User: The target is a DUF4936 family protein from Sphaerotilus: MTMSVSVSGGELYVYYRVPRADSGQAQTELFAVQEKLQERFPALQSQWLQRLENRDEMLTWMEIHRAPGGLDASTVAHICEMLMPWPSVRVGPRHVEVFASLPDRGAL

The starting nanobody, numbered sequentially along its chain, is: EVQLVESGGGLVQPGRSLTLSCAASGFTSTNAMIGWYRQAPGKQRELVAAILNGRPLIADSVKGRFTISRDNAKNSIYLQMNSLRPEDTALYYCAARDFSLNAKYWGQGTQVTVSS

Co-folded model of the target and the binder:
Amino acid sequence: MTMSVSVSGGELYVYYRVPRADSGQAQTELFAVQEKLQERFPALQSQWLQRLENRDEMLTWMEIHRAPGGLDASTVAHICEMLMPWPSVRVGPRHVEVFASLPDRGAL
Amino acid sequence: EVQLVESGGGLVQPGRSLTLSCAASGFTSTNAMIGWYRQAPGKQRELVAAILNGRPLIADSVKGRFTISRDNAKNSIYLQMNSLRPEDTALYYCAARDFSLNAKYWGQGTQVTVSS
Repeated sequence: MTMSVSVSGGELYVYYRVPRADSGQAQTELFAVQEKLQERFPALQSQWLQRLENRDEMLTWMEIHRAPGGLDASTVAHICEMLMPWPSVRVGPRHVEVFASLPDRGAL
Repeated sequence: EVQLVESGGGLVQPGRSLTLSCAASGFTSTNAMIGWYRQAPGKQRELVAAILNGRPLIADSVKGRFTISRDNAKNSIYLQMNSLRPEDTALYYCAARDFSLNAKYWGQGTQVTVSS
């Protein structure tokens, strides 16, 4: 038997690879989708990051999406749907992970 | 090719339970979101529950009453619906999103009607 943790109040972490030569186009696309995300979800706090160490002329980018009180399940699903095609020049899969905060120590 | 086939819908009284099944033939991705959406008459389709890369997502409207599970051996996704209410009446769709292939799939839907 395993205890499953339902994603409620979670944070969304996404990473993928982008060719260095295409990173300008990718940035332009992500700025546009970020504006759409903010319009749809005003409380959403999103960050796009680049790994400091990169190999083979390929950049690794990370997205972090969170909201006060955590993301609810419907919002997580919607973000995944909206971002699935982007950036269009991405090489390989879009890796998606959801995390929840660990239980408060005082509640043990 | 990928096919999603729902079953288990029907007419039930309030307070009763149903289990929906989705047979996901050809869908093997572990980098994916797969689960259930529903659409009631006159309303927009909404998430009910999904498994996102192995972790359940449960919509607030059904939390505590519905659970989702996956049987990898049978390549099937199940929605356990307890304490059903008339507002759960809807056409329930199995849906899959493969983040590796950038592919989206829908089933045909199975009707759930909760009425006294």

Expert: All structures and binding effects discussed here are computed, and none is measured.

User: What happens if binder Arg55 and Arg97 both become Leu?

Expert: Arg55 in CDR2 grazes target Val7 and Val98, while Arg97 in CDR3 lies against target Met84 and forms a salt bridge with Glu81. Predicted binding is much weaker. The variant has no reliable modelled placement, so contacts cannot show which mutation is responsible.

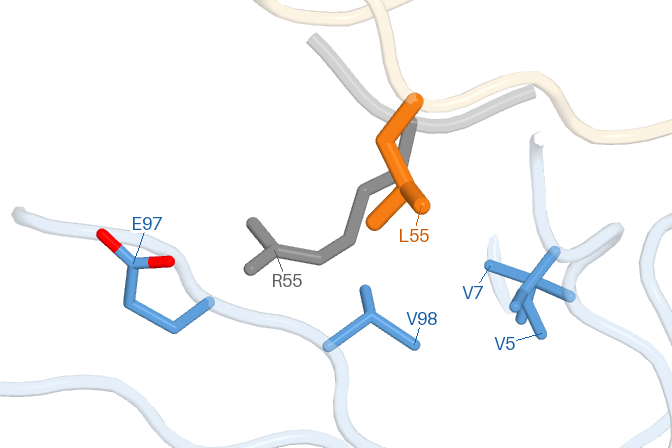
Arg55 to Leu is overlaid on the reference pose near target Val7 and Val98, with the old side chain gray, the new one orange and target residues blue. Only one of the repeated predictions is pictured each time, with dashes for its possible hydrogen bonds; the discussion ignores those that don't recur across predictions.

User: What about Arg55 to Glu with Phe99 to Asn?

Expert: Arg55 is peripheral, but Phe99 in CDR3 rests on target Cys80, Met84, Arg94 and Val96, with a backbone hydrogen bond to Arg94. This variant is far inferior by the score. Its position is uncertain, and either losing the ring or reversing the charge could be costly.

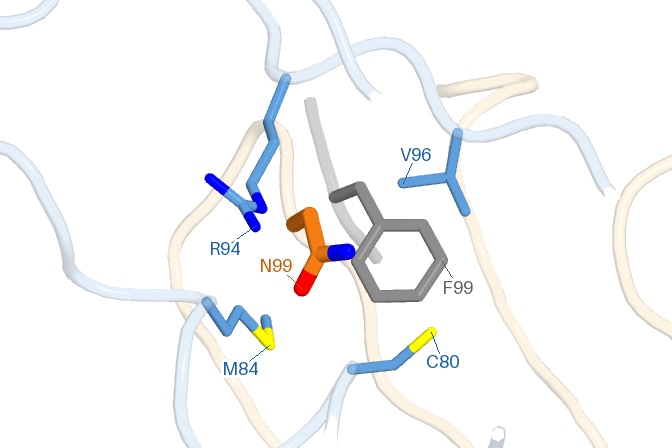
Phe99 to Asn is overlaid on the reference pose beside target Cys80, Met84, Arg94 and Val96.

User: And Ser100 to Tyr with Lys104 to Asn?

Expert: In CDR3, Ser100 brushes target Pro93 and Lys104 leans on target Met84. Predicted binding is essentially unchanged, so the start remains the reference. Tyr100 packs against target Pro93 and binder Tyr37 against target Glu81, while Asn104 mostly loses Met84. These changes may cancel.

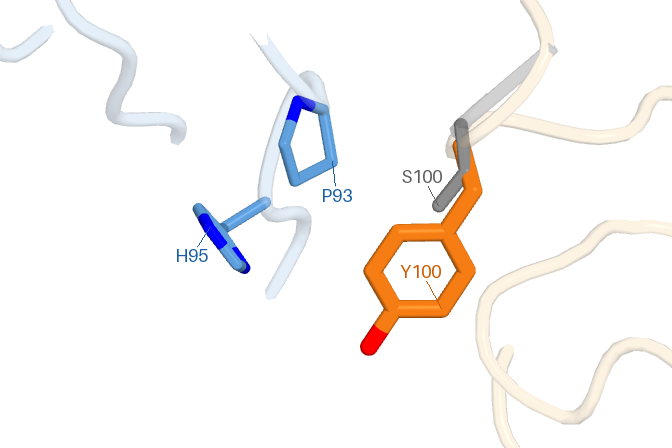
Ser100 to Tyr is shown with target Pro93 and His95.

User: What does Arg97 to Leu do alone?

Expert: It removes the arginine that contacts Glu81 and Met84 on the target. The modelled interface improves greatly, and this variant becomes the reference. Leu97 keeps both neighbours and adds target Cys80, although the salt bridge goes, as does binder Pro56's backbone bond to target Val7. A compact nonpolar side chain probably suits these sulfur-bearing residues better than a charged one. This also implicates Arg55 to Leu in the first variant's loss.

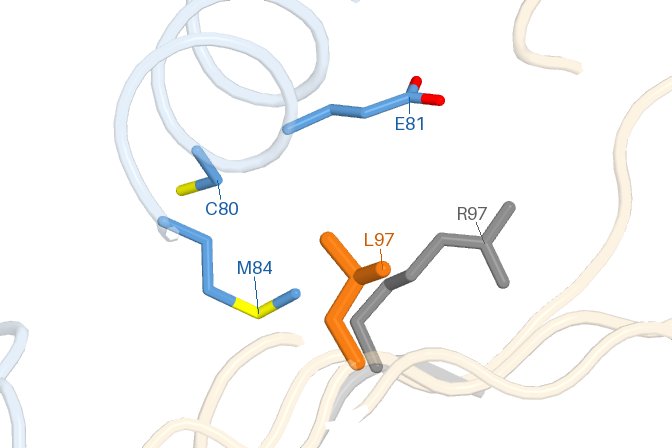
Arg97 to Leu is shown with target Cys80, Glu81 and Met84.

User: With Leu97 carried forward, how does Ser100 to Met fare?

Expert: Ser100 only skims target Pro93. The mutation is predicted to impair binding. Met100 sits against that proline, but binder Pro56 loses its packing with target Val5, so the local gain may come at a cost elsewhere.

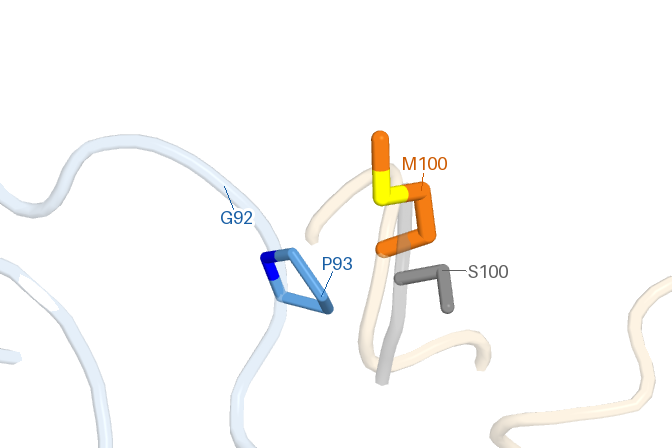
Ser100 to Met appears beside target Gly92 and Pro93.

User: And Leu57 to Met with Ser100 to Ile?

Expert: Leu57 in CDR2 contacts target Val7 and Val76, and Ser100 lies at the edge of target Pro93. Predicted binding is weaker. Met57 adds target Ala73 and Ile100 meets Pro93, yet binder Pro56 again leaves target Val5. Neither mutation can be singled out.

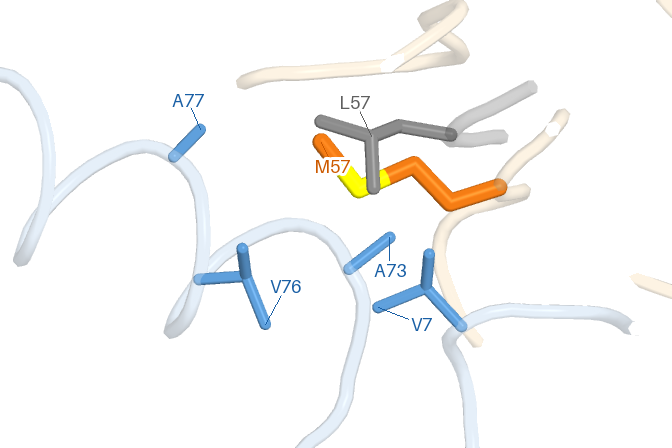
Leu57 to Met appears among target Val7, Ala73, Val76 and Ala77.

User: What about Ile58 to Thr with Asn102 to Phe?

Expert: Ile58 in CDR2 lightly touches target Ser4 and Ala73, as Asn102 in CDR3 does target Met84, Pro85 and Arg90. The pair is inferior by the score. Phe102 lies against Arg90, Thr58 just reaches Ala73, and binder Pro56 loses target Val5. The new aromatic contact apparently does not cover the losses.

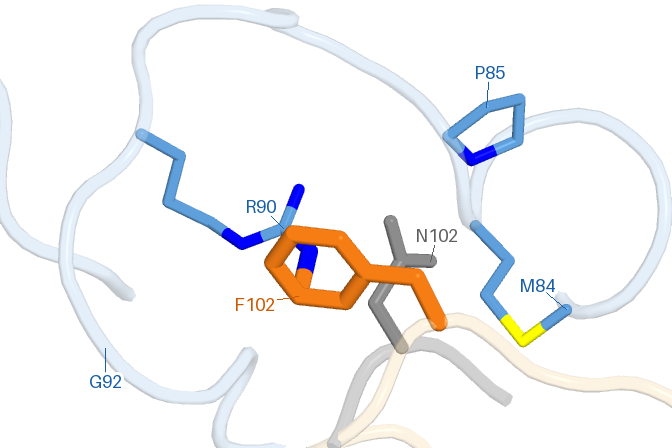
Asn102 to Phe is drawn with target Met84, Pro85 and Arg90.

User: How about Ala32 to Ser with Leu101 to Thr?

Expert: Neither Ala32 in CDR1 nor Leu101 in CDR3 has a lasting contact with the target. Predicted binding is stronger, and both mutations join the reference. The new residues make no consistent contact either, so contacts do not explain the gain. An effect on loop shape is possible.

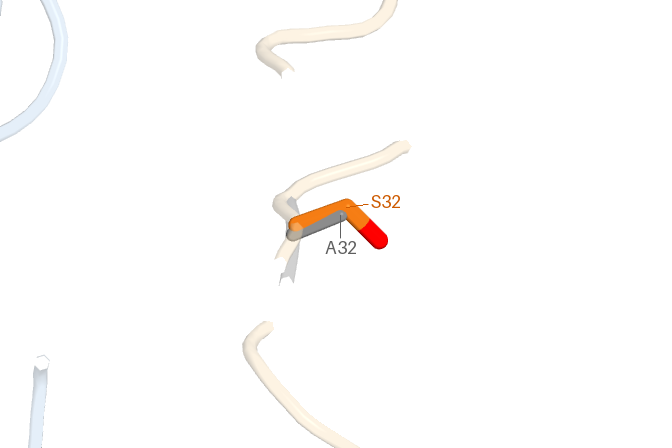
Ala32 to Ser is shown with no target residue near enough to draw.

User: What does Leu52 to Tyr do?

Expert: Leu52 in CDR2 nestles against target Cys80 and Val96. The mutation is predicted to impair binding severely. No dependable bound arrangement emerges, which suggests that the larger, hydroxyl-bearing ring does not fit this nonpolar spot.

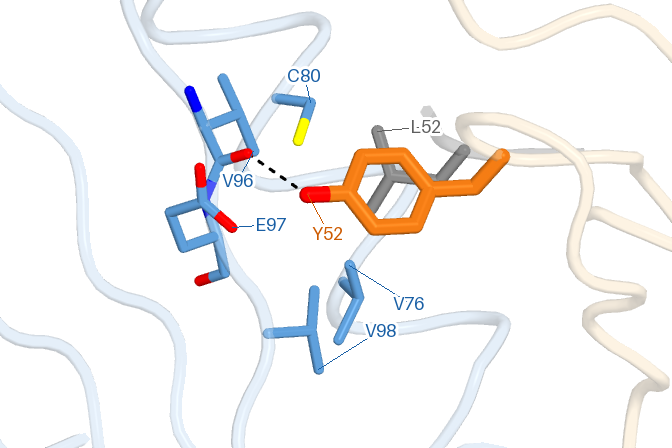
Leu52 to Tyr is drawn with target Val76, Cys80, Val96 and Val98.

User: And Pro56 to Trp with Phe99 to Tyr?

Expert: In the current reference, Pro56 in CDR2 has a backbone hydrogen bond with target Val7, and Phe99 covers target Cys80, Met84, Arg94 and Val96. The modelled interface deteriorates sharply. Trp56 loses the bond, and binder Tyr99, Leu52 and Leu97 all lack packing with Cys80. Binder Lys104 trades its salt bridge with target Glu81 for a bond to that residue's backbone. The added hydroxyl may disturb the nonpolar cluster, though Trp56 could also contribute.

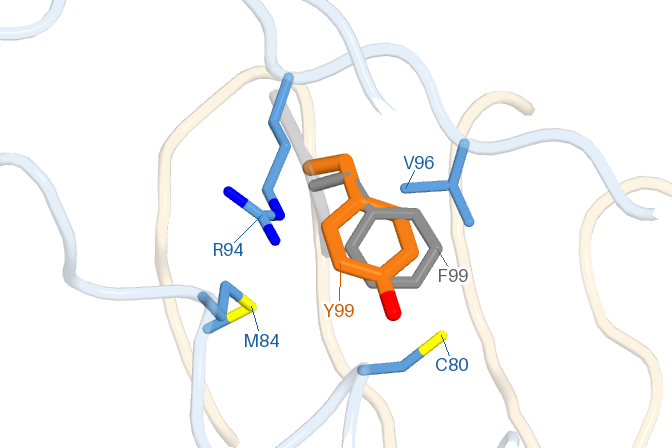
Phe99 to Tyr is shown with target Cys80, Met84, Arg94 and Val96.

User: What happens with Asn102 to Gly?

Expert: Asn102 now hydrogen-bonds to target Arg90. By the score, the variant is inferior. Gly102 only grazes target Met84 and Arg90, and binder Leu52, Leu57 and Lys104 lose interactions with target Val96, Val7 and Glu81, respectively. Removing a polar anchor without replacing it may loosen the fit.

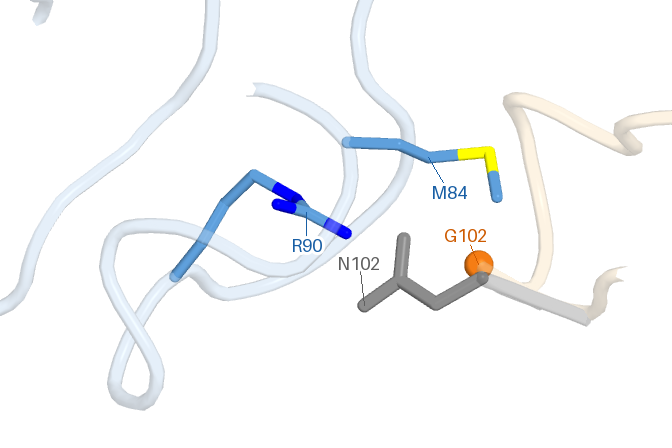
Asn102 to Gly appears beside target Met84 and Arg90.

User: And Leu52 to Lys with Lys104 to Met?

Expert: Leu52 touches target Cys80 and Val96, while Lys104 pairs with the charge of target Glu81. Predicted binding is far weaker. The binder cannot be placed with confidence. Burying a charge and removing a salt bridge are both plausible causes.

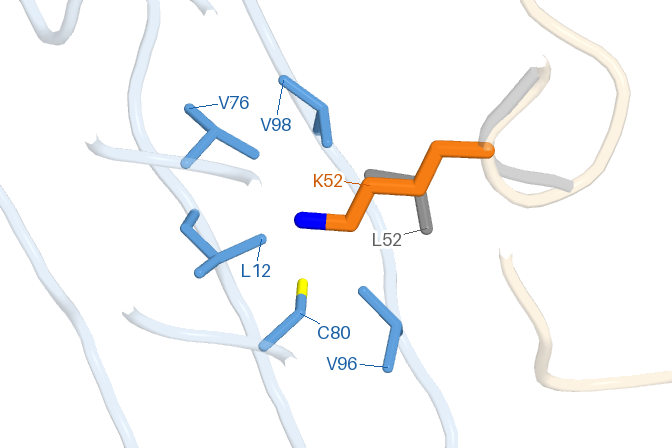
Leu52 to Lys is overlaid on the reference pose near target Cys80, Val96 and Val98.

User: What about Leu52 to Met with Leu57 to Phe?

Expert: Leu52 meets target Cys80 and Val96, and Leu57 meets target Val7 and Val76. The modelled interface deteriorates greatly. Met52 contacts target Val96 and Val98, Phe57 contacts target Val7, Ala73 and Val98, and binder Met33 loses Cys80. Both replacements are hydrophobic, so shape probably matters here.

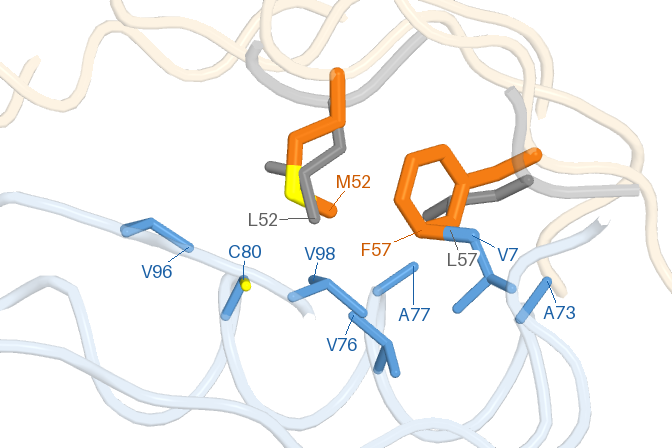
Leu52 to Met and Leu57 to Phe appear with target Val7, Ala73, Cys80, Val96 and Val98.

User: How does Ala59 to Tyr with Lys104 to Arg fare?

Expert: Ala59 in CDR2 skims target Ala73 and Ser74, and Lys104 bridges to target Glu81. The pair is predicted to impair binding. Tyr59 gains Ser74 as binder Leu47 loses it. Arg104 lies on target Met84 instead, while binder Tyr37 hydrogen-bonds to Glu81. Keeping the charge does not preserve the salt bridge, which may explain part of the loss.

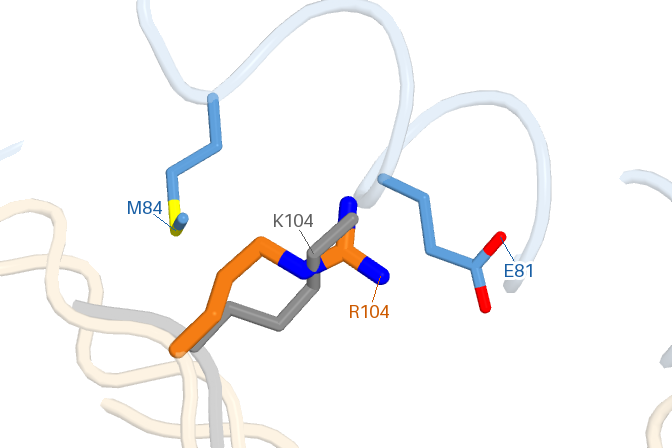
Lys104 to Arg is drawn with target Glu81 and Met84.

User: And Asn31 to Tyr with Phe99 to Tyr?

Expert: Asn31 in CDR1 hydrogen-bonds to the backbone of target Arg94, and Phe99 occupies the patch around target Cys80. This variant is far inferior by the score. Tyr31 gives up that bond for packing with target Pro93 and His95. Tyr99 adds a backbone bond to target Arg90 but loses Cys80, as do binder Met33, Leu52 and Leu97. Both Tyr99 variants lose Cys80 packing, which casts suspicion on the hydroxyl without isolating it.

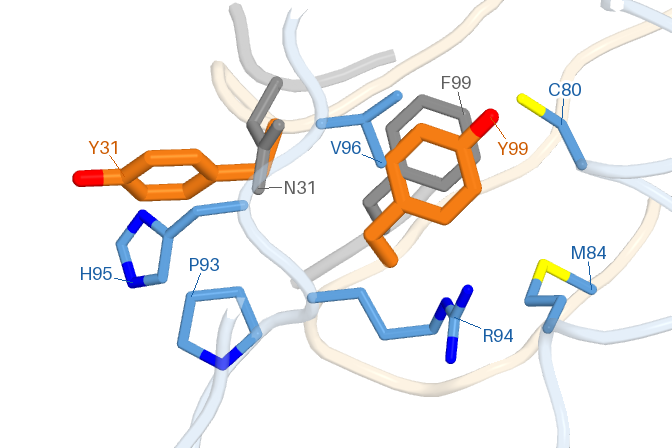
Asn31 to Tyr and Phe99 to Tyr appear with target Cys80, Pro93, Arg94 and His95.

User: What about Pro56 to Tyr with Phe99 to Glu?

Expert: Pro56 bonds to the backbone of target Val7, and Phe99 spans target Cys80, Met84, Arg94 and Val96. Predicted binding is much weaker. Glu99 forms a salt bridge with Arg94 but abandons the other three, Tyr56 only brushes target Val5, and binder Asn31 loses its hydrogen bond. A charge pair seems a poor substitute for the ring, although Tyr56 may share the blame.

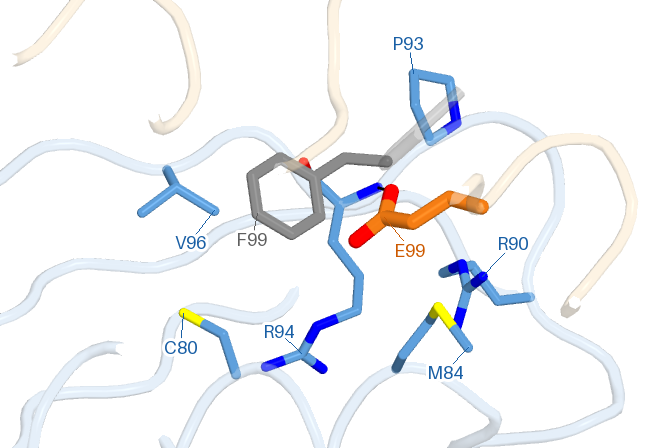
Phe99 to Glu is shown with target Cys80, Met84, Arg94 and Val96.

User: What does Leu57 to Phe do alone?

Expert: Leu57 rests against target Val7 and Val76. The modelled interface deteriorates. Phe57 keeps Val76 and reaches target Ala73 and Val98 but leaves Val7, suggesting that the ring fits less well. The larger loss when it accompanies Leu52 to Met implies that Met52 adds its own cost.

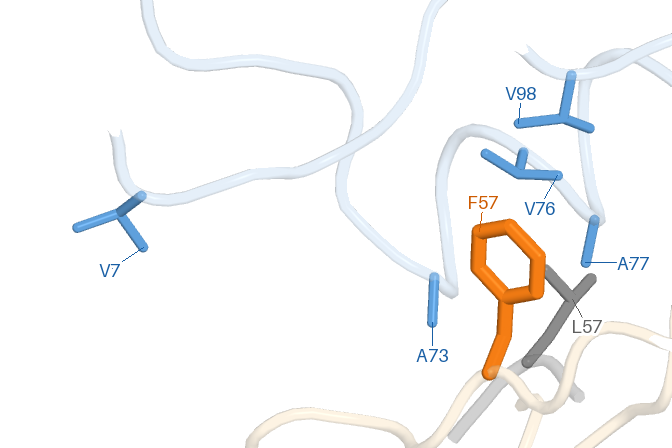
Leu57 to Phe is drawn with target Val7, Ala73, Val76 and Val98.

User: And Ser100 to Asp with Asn102 to Gly?

Expert: Ser100 grazes target Pro93, and Asn102 hydrogen-bonds to target Arg90. The pair is predicted to improve binding and enters the reference. Asp100 bonds through its backbone to Arg90 and also bonds to the backbone of target Arg94. Binder Tyr37 gains a bond to target Glu81, although binder Met33 and Leu52 lose target Cys80. Since Gly102 alone is inferior, Asp100 probably supplies a replacement anchor, perhaps helped by glycine's flexibility.

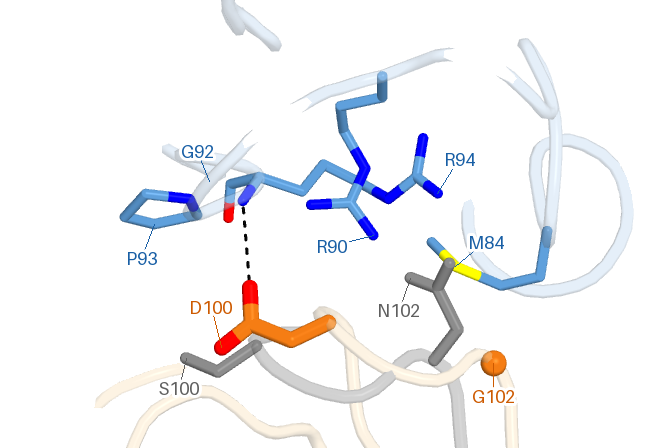
Ser100 to Asp and Asn102 to Gly appear with target Met84, Arg90, Pro93 and Arg94.

User: Which design is best overall?

Expert: It combines Ala32 to Ser, Arg97 to Leu, Ser100 to Asp, Leu101 to Thr and Asn102 to Gly. Its predicted binding is far stronger than the start's, and its interface is modelled with confidence.

Its sequence is: EVQLVESGGGLVQPGRSLTLSCAASGFTSTNSMIGWYRQAPGKQRELVAAILNGRPLIADSVKGRFTISRDNAKNSIYLQMNSLRPEDTALYYCAALDFDTGAKYWGQGTQVTVSS

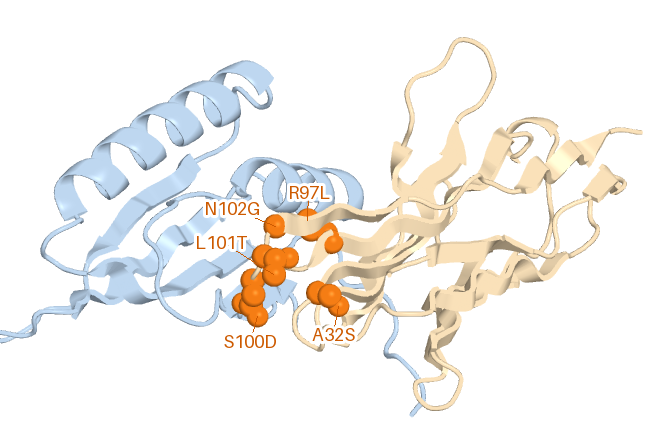
The whole complex shows the target in pale blue and the binder in pale orange, with side chains that differ from the start as orange spheres.

User: What does this target want from a binder?

Expert: The predictions favor closely fitting nonpolar side chains over target Cys80, Met84, Val96 and Val98, supplied by binder Leu97, Phe99 and Leu52. Leucine also fares best at binder position 57. Around this core they favor polar anchors: binder Asn31 and Asn53 on the backbone of target Arg94 and Val96, binder Tyr37 and Lys104 at target Glu81, and binder Asp100, accompanied by Gly102, at target Arg90 and Arg94.

They disfavor arginine at binder position 97, aromatic rings at 52 or 57, and Gly102 alone, while hydrophobic bulk at 100 brings no predicted gain. Every variant replacing binder Arg55, Pro56 or Phe99 is far inferior by the score, so these are best kept, although that evidence comes from paired mutations.